The starting design was a 92-residue minibinder, modelled against a YbjN domain-containing protein from Deinococcus.

Starting binder: KKLREEEIDLSLDQLRDRYEQYKGKLEEYKELKAEAEDENDPDLQSSRIMVEAIVSFLDEVFEKLKDDDDPDIKEAIEDLKELKKEIEEALA

Target: MKLSCVPVLALLVFSSGRAATGEVLDSRPATVLQVVTQAGYSAKLNPGDSKNGPFITLTIDGDVVYLNLEGCKADGCKRVDATTGYDADTSSDEVTEYVNGWNASHYTQAYSDTEEEVAYLDSSYLMTGGYTRANMVAWLKAYLDDLTDFADNLP

Modelled complex:
Amino acid sequence: MKLSCVPVLALLVFSSGRAATGEVLDSRPATVLQVVTQAGYSAKLNPGDSKNGPFITLTIDGDVVYLNLEGCKADGCKRVDATTGYDADTSSDEVTEYVNGWNASHYTQAYSDTEEEVAYLDSSYLMTGGYTRANMVAWLKAYLDDLTDFADNLP
Amino acid sequence: KKLREEEIDLSLDQLRDRYEQYKGKLEEYKELKAEAEDENDPDLQSSRIMVEAIVSFLDEVFEKLKDDDDPDIKEAIEDLKELKKEIEEALA
């Protein structure tokens, strides 16, 4: 059998074909904005201030989702933290049990703020080392799918 | 449902701080524009998007504070309007 070289050649062909779809992106706020808008979302970059770094707002069916850019330096940011909050009776056992049950079965993070009577759904995306467009979009879609389910079933 | 819009601090101290920070972003843009070999330079494009975001945000600030009669607020807003004009000129 003379096929021992075929696996090596196939790997080389795979490597040469990835430039258009697998490009590793930088983590600058402008790049994240481009990724999100090119995926079809209505998004706006907010420049931030001395206390708050830049963030991106998504408008989805009248709701606002926040993409907070964390650990920003001149060459980019470390992480995107997606956050959305909904009014909830956070003193109720029903909300507490819902939030706990959510966290036991999802990779997104739910929590409640008893002072503000808000339940939040959060997810983080690490950009350190670079990322691809497809991967960030997959993360964002997964978060938004969870967000829909979270909001629909929040007591 | 709760929105994060109310986290934007529009106090006098914050308006003055934003002026200094956004002026710094404009100066970074001007420096990158002068140094770039062409308009497709990634650092230049990233800086351009940031100063464009500042212009858009300042329009929101001006609308929110249009009826504020505090003379110190009015002065800070006029400074920010001049900064917006400088940014728009640099973007041209």

All structures and outcomes here were computed, and none was tested at the bench.

The binder's N-terminal loop lay against the target's strands, with K1 on target Y86 and L3 on target V64. Helix 1 presented D17, R18, Q21 and Y22 to the target loop running from P47 to S50. Helix 2 laid I49, M50, A53, I54 and F57 over a largely nonpolar patch of target P29, A30, L45, N46 and P47. Salt bridges flanked that patch, from binder D43 to target R28 and from binder E60 to target K44. Each variant was built on and compared with the template, meaning the best design so far.

K1N+Q21Y+A53L came with a predicted loss of affinity. N1 let go of target Y86, and binder L3 left target V64. Y21 spread over target G48, D49 and S50 but lacked the glutamine's hydrogen bond to the S50 backbone, while L53 still rested on target L45. A looser N-terminal loop may have mattered, but no single mutation could be blamed.

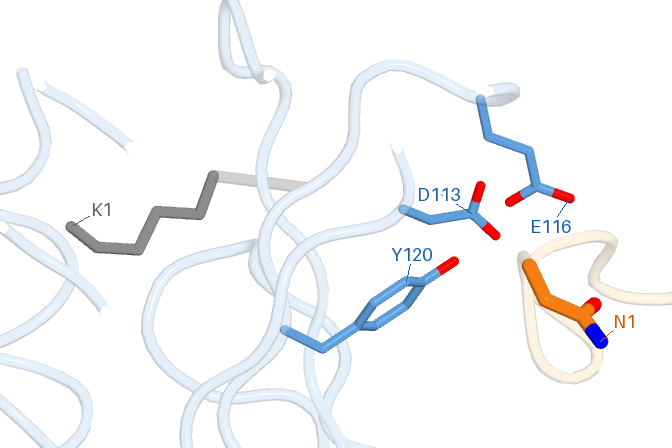
K1N is shown near target D113, E116 and Y120, with the old binder laid onto the new pose, the old side chain gray, the new one orange and target residues blue. These views use one predicted model apiece and draw its polar contacts as dashes; the text counts only contacts that most of the models share.

K1R+R18M appeared inconsequential for predicted binding, so the template stayed. R1 only grazed target Y86 and A151. M18 remained against target D49, giving up the salt bridge to it and the hydrogen bond to the G48 backbone. Either those bonds were worth little, or a new salt bridge from binder D9 to target K51 compensated.

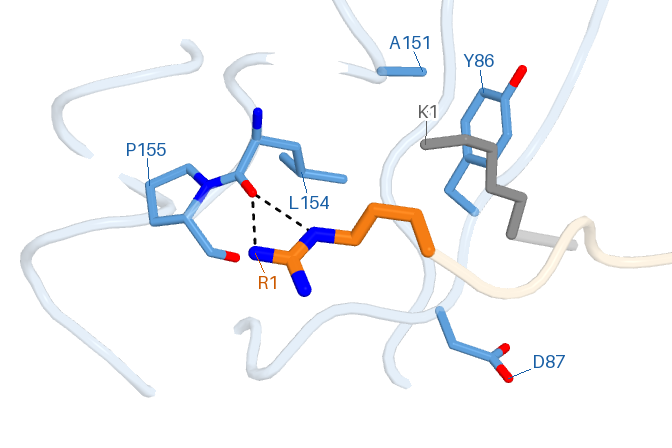
K1R is shown near target Y86, D87 and A151, with the old binder laid onto the new pose.

With K1R+S46D+M50L, binding was expected to fall far below the template's. The variant could not be placed reliably on the target, leaving no new contacts to interpret. Beforehand, S46 had brushed target R28 and A30, and M50 had lain against target P29 and P47. Since K1R had been tolerated alongside R18M, suspicion fell on the helix 2 mutations.

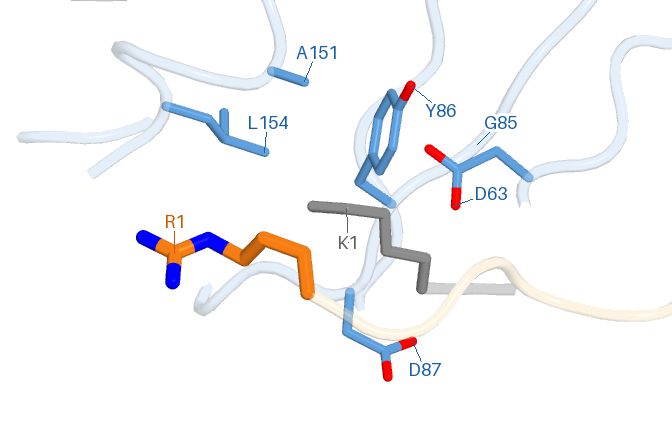
K1R is shown near target D63, Y86 and D87, with the variant laid onto the earlier design's pose.

L3Q greatly improved modelled engagement of the target and became the template. The leucine had touched only target V64. The glutamine nestled among target D63, V64, T84 and Y86 and hydrogen-bonded to the V64 backbone. An amide can satisfy exposed backbone groups as a hydrocarbon cannot, which probably helped fasten the loop to the strands.

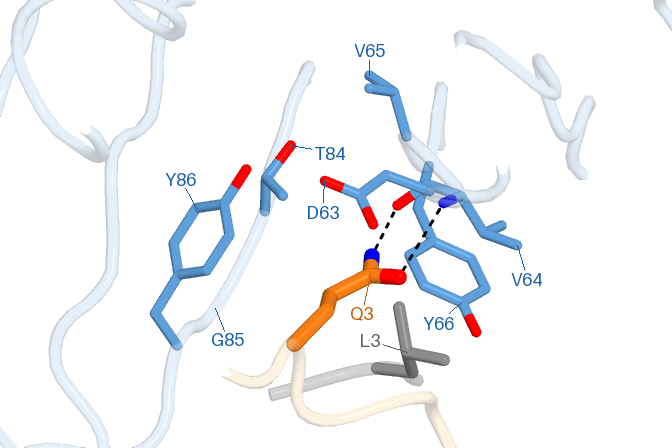
L3Q is shown with target D63, V64, T84 and Y86, with the old binder laid onto the new pose.

E5R+Y22K gave a far worse predicted binder. In the loop, E5 had scarcely reached target V64 and Y66, whereas R5 leaned on V64 and bonded to the target's G62 backbone. K22 kept the tyrosine's contacts with target P47 and G48, but binder R18 lost its G48 hydrogen bond and its packing on D49. Helix 1 may have been less well seated, despite new loop contacts with target D87 and E116.

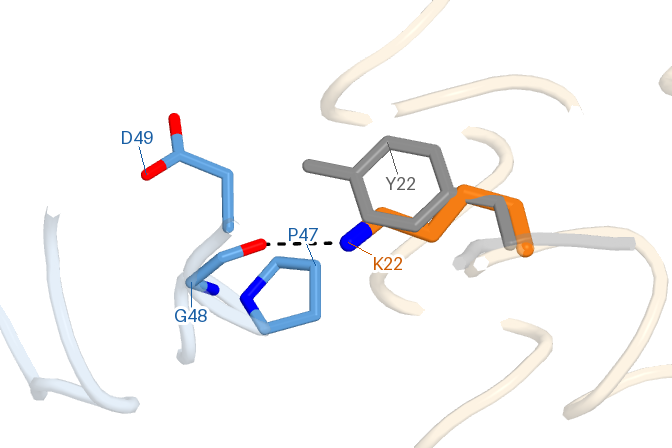
Y22K is shown beside target P47, G48 and D49.

Q3A+R18Y brought a predicted gain in affinity and was carried forward. A3 lost the glutamine's bond to target V64 but stayed against target D63 and Y86, bonding to D63 through its own backbone. Binder K2 exchanged a backbone bond with target D87 for a hydrogen bond to G62 and a salt bridge with D63. Y18, like the earlier methionine, simply rested on target D49. The gain could have come from the rearranged loop, the aromatic ring or both.

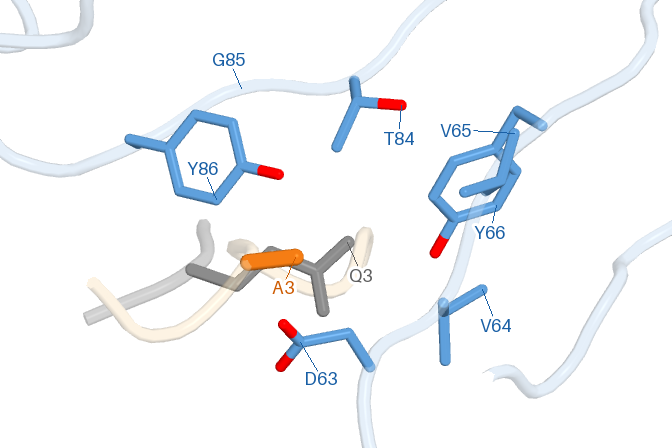
Q3A is shown with target D63, V64 and Y86.

E5F appeared detrimental to predicted binding. In this template E5 lay against target V64, while the phenylalanine only skimmed V64 and Y66. Binder K2 also lost its bonds to target G62 and D63. The rigid ring apparently unsettled the loop without finding a useful surface to cover.

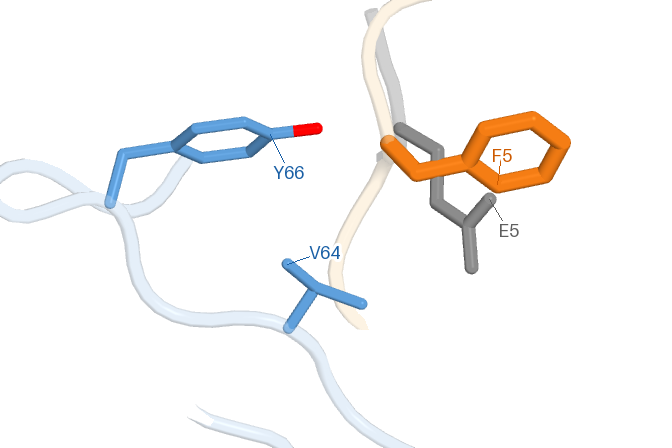
E5F is shown beside target V64 and Y66.

With A3N+Y22M+F57H, binding was expected to stay about level, and the template was kept. N3 hydrogen-bonded to the backbone of target V64 and G85, and binder K2 swung from target G62 and D63 back to D87. H57 stayed on target P47 and added a hydrogen bond to N46. M22, however, lost the bond to target G48 and most of its contact with P47. Gains and losses may have cancelled.

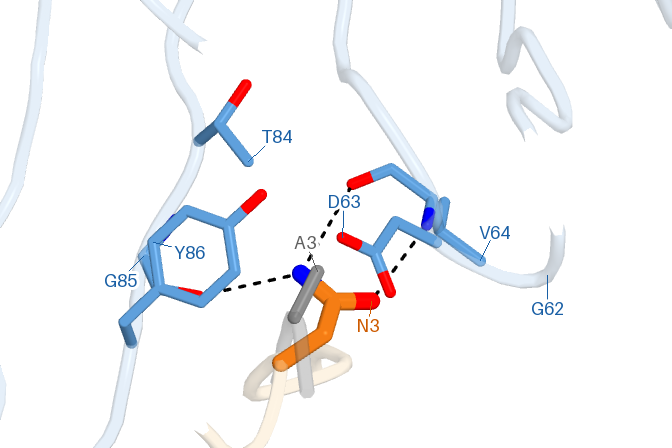
A3N is shown with target D63, V64, G85 and Y86.

K1Y+K2D+F57I sharply reduced modelled engagement. Y1 shifted from target Y86 and A151 to D87 while staying by L154 and P155, and I57 kept contact with target P47 and added N46. D2 lost the lysine's bonds to target G62 and D63, and binder A3 and R4 lost hydrogen bonds to target D63 and E116. A carboxylate near acidic D63 and D87 was a plausible cause, though it was never tested alone.

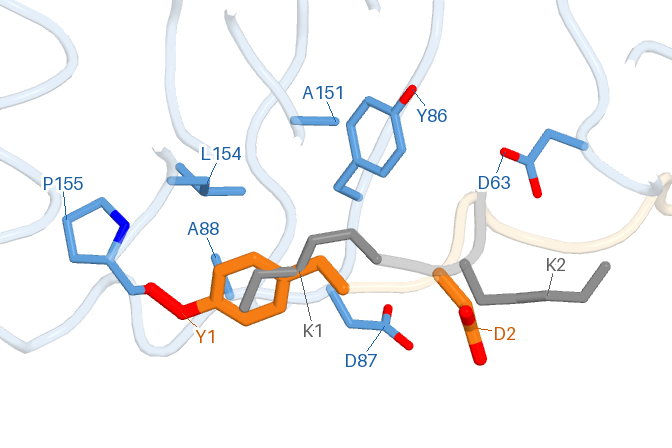
K1Y and K2D are shown near target D63, Y86, D87, L154 and P155.

K1G+E6R+Q21L gave a better predicted binder, which became the template. G1 surrendered the lysine's hold on the target's C-terminal end. In the loop, R6 kept the glutamate's backbone hydrogen bond and packing with target Y66, and also reached target N68 with a hydrogen bond. L21 retained target D49 but left S50. Elsewhere, binder A3 settled onto target V64, and binder D17 no longer sat close to the like charge of target D49. Both the added bond and the eased repulsion could have helped.

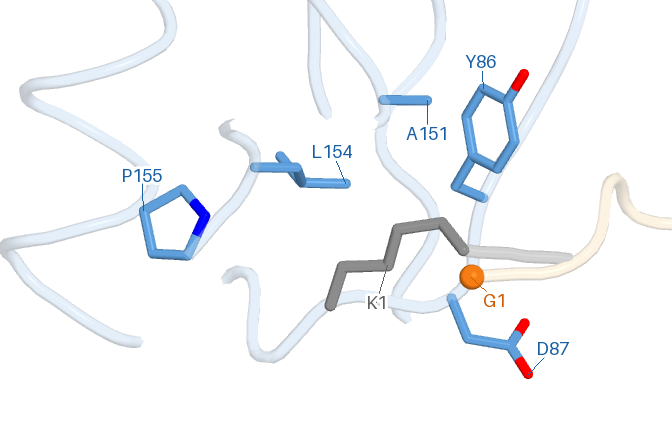
K1G is shown near target Y86, A151, L154 and P155.

E5D+A53I came with a large predicted loss of affinity. The shorter D5 hardly reached target V64, and binder A3 left it too. I53 extended beyond target L45 onto N46 and P47. More contact need not mean a better fit: a branched side chain replacing alanine may have crowded helix 2 out of position.

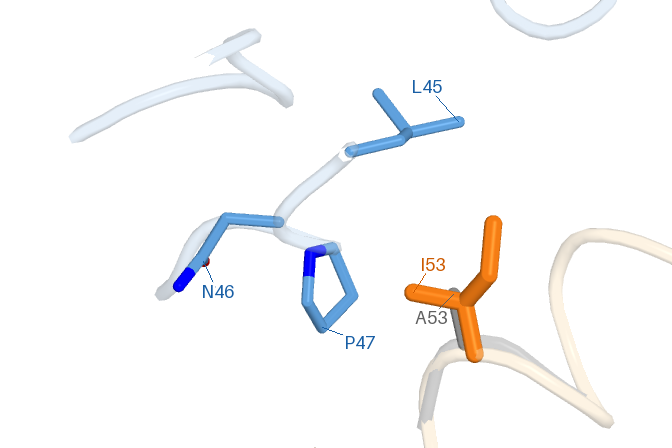
A53I is shown with target L45, N46 and P47, with the old binder laid onto the new pose.

R6S appeared harmful to computed binding. Serine preserved the backbone bond and packing with target Y66 but lost the hydrogen bond to N68, and binder A3 came off target V64. As a lone mutation, it suggested that the arginine's long, polar side chain contributed in its own right.

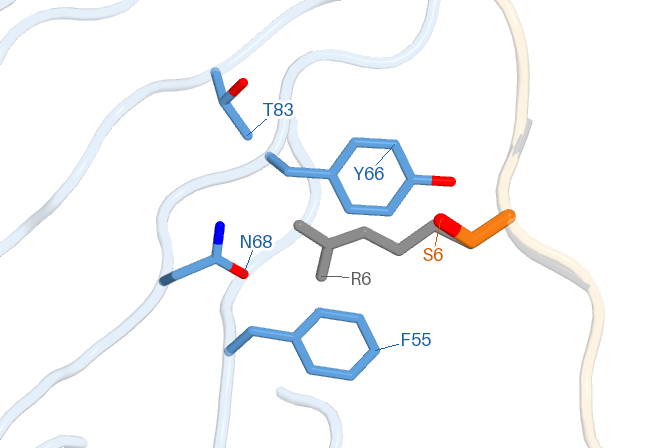
R6S is shown with target F55, Y66, N68 and T83.

With R6V+A53T, binding was expected to drop steeply. V6 likewise held target Y66 without reaching N68, and binder A3 again left target V64. T53, branched like isoleucine, spread from target L45 onto N46 and P47. The loss exceeded that of R6S, hinting at an added cost from threonine, though valine could also have been responsible.

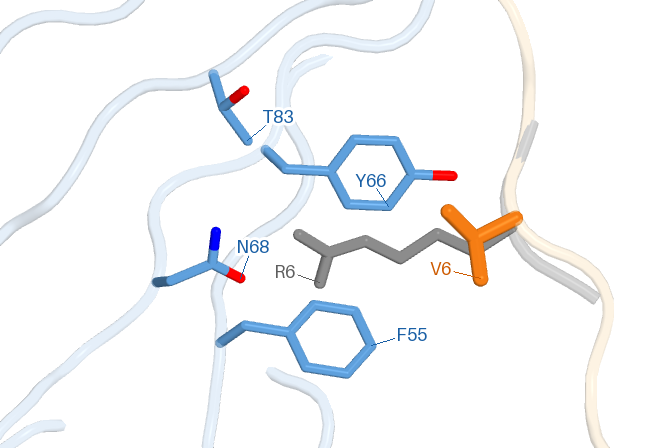
R6V is shown with target F55, Y66, N68 and T83.

R6P greatly reduced modelled engagement. Proline still touched target Y66, but it has no backbone NH to donate, and the backbone bond to Y66 disappeared along with the bond to N68. Binder A3 also lost its hydrogen bond to target D63 and its contact with V64. Set beside serine, this suggested that the main chain at position 6 helped anchor the loop.

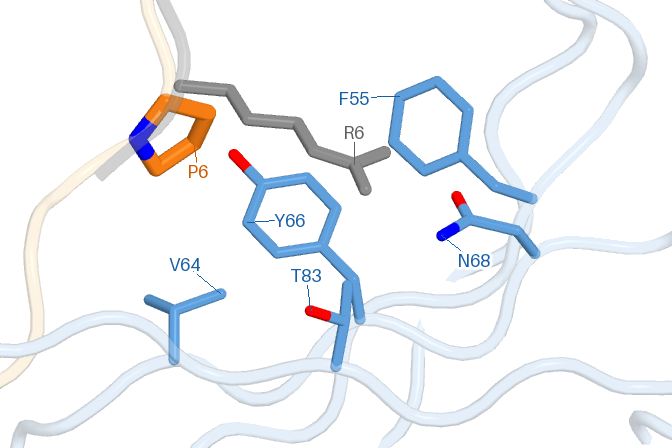
R6P is shown with target V64, Y66 and N68.

D43Q+A53G gave a far worse predicted binder. Neutral Q43 lost the salt bridge to target R28, and G53, lacking alanine's methyl group, made only slight contact with target L45. Binder M50 picked up contact with L45 instead. Glycine also tends to destabilize helices, so either mutation could have weakened the hold of helix 2.

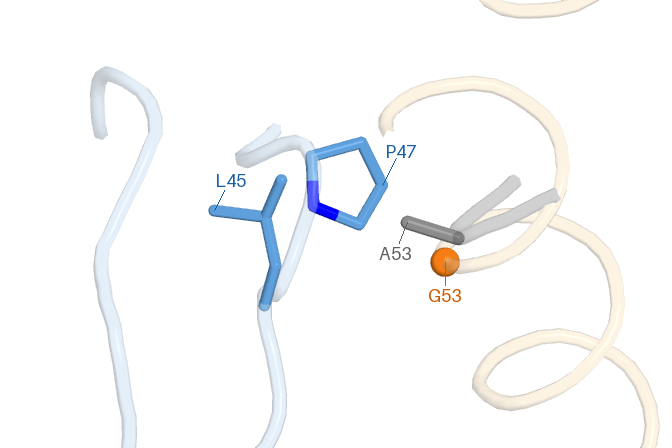
A53G is shown beside target L45 and P47.

E5N+F57Y+E60D brought a predicted loss of affinity. N5 barely met target V64, and binder A3 slipped off it. Y57 kept target P47 and added N46, while D60 retained its charge but lost the salt bridge to target K44. Shorter reach at positions 5 and 60 was a likely, though unproven, explanation.

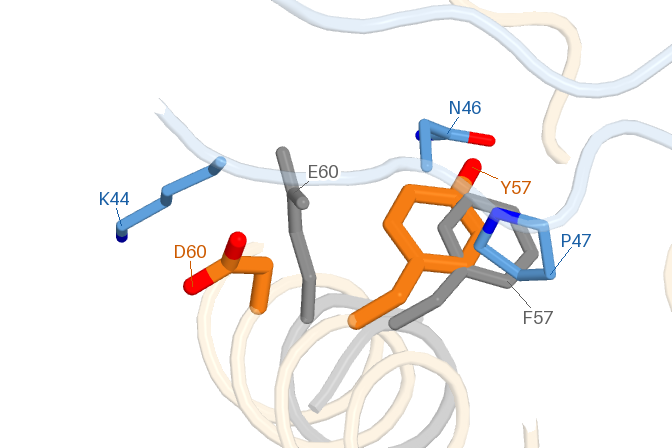
F57Y and E60D are shown with target K44, N46 and P47.

The best design overall was the template produced by K1G+E6R+Q21L. Relative to the start it carried K1G+L3A+E6R+R18Y+Q21L, and it was predicted to bind far better, with a confidently modelled interface.

Final binder: GKAREREIDLSLDQLRDYYELYKGKLEEYKELKAEAEDENDPDLQSSRIMVEAIVSFLDEVFEKLKDDDDPDIKEAIEDLKELKKEIEEALA

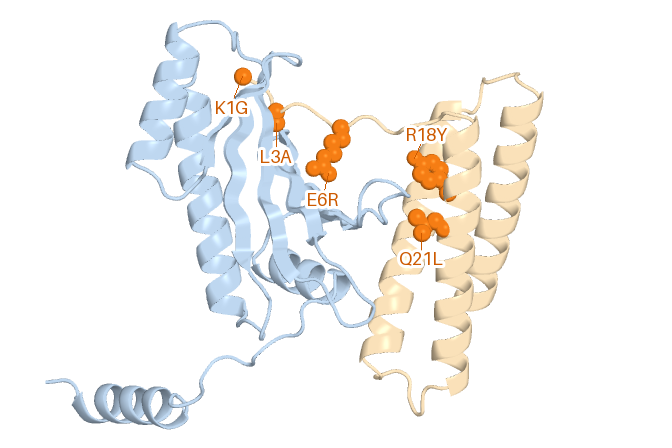
The whole final complex is shown with the target pale blue, the binder pale orange and the side chains that differ from the start as orange spheres.

For this target, the predictions favored an N-terminal loop fastened to the strands through its backbone: binder A3 to target D63, R4 to G85 and R6 to Y66. Position 3 did well with glutamine or alanine, both of which made hydrogen bonds that leucine had not. Position 6 preferred arginine, long enough to reach target N68. Basic residues at 2 and 4 seemed to suit the acidic surroundings of target D63 and D87, and every variant replacing binder E5 fared worse. Position 1 needed no side chain.

On helix 1, the favored design placed uncharged Y18 and L21 against target D49, and Y22 on target P47 and G48. On helix 2, it kept nonpolar I49, M50, I54 and F57 around a small A53 facing target L45, flanked by D43 and E60 paired with target R28 and K44. The predictions argued most directly against proline or serine at 6 and phenylalanine at 5. On evidence from combined mutations only, they also discouraged aspartate at 2, lysine at 22, S46D with M50L, anything larger or smaller than alanine at 53, and breaking either flanking salt bridge.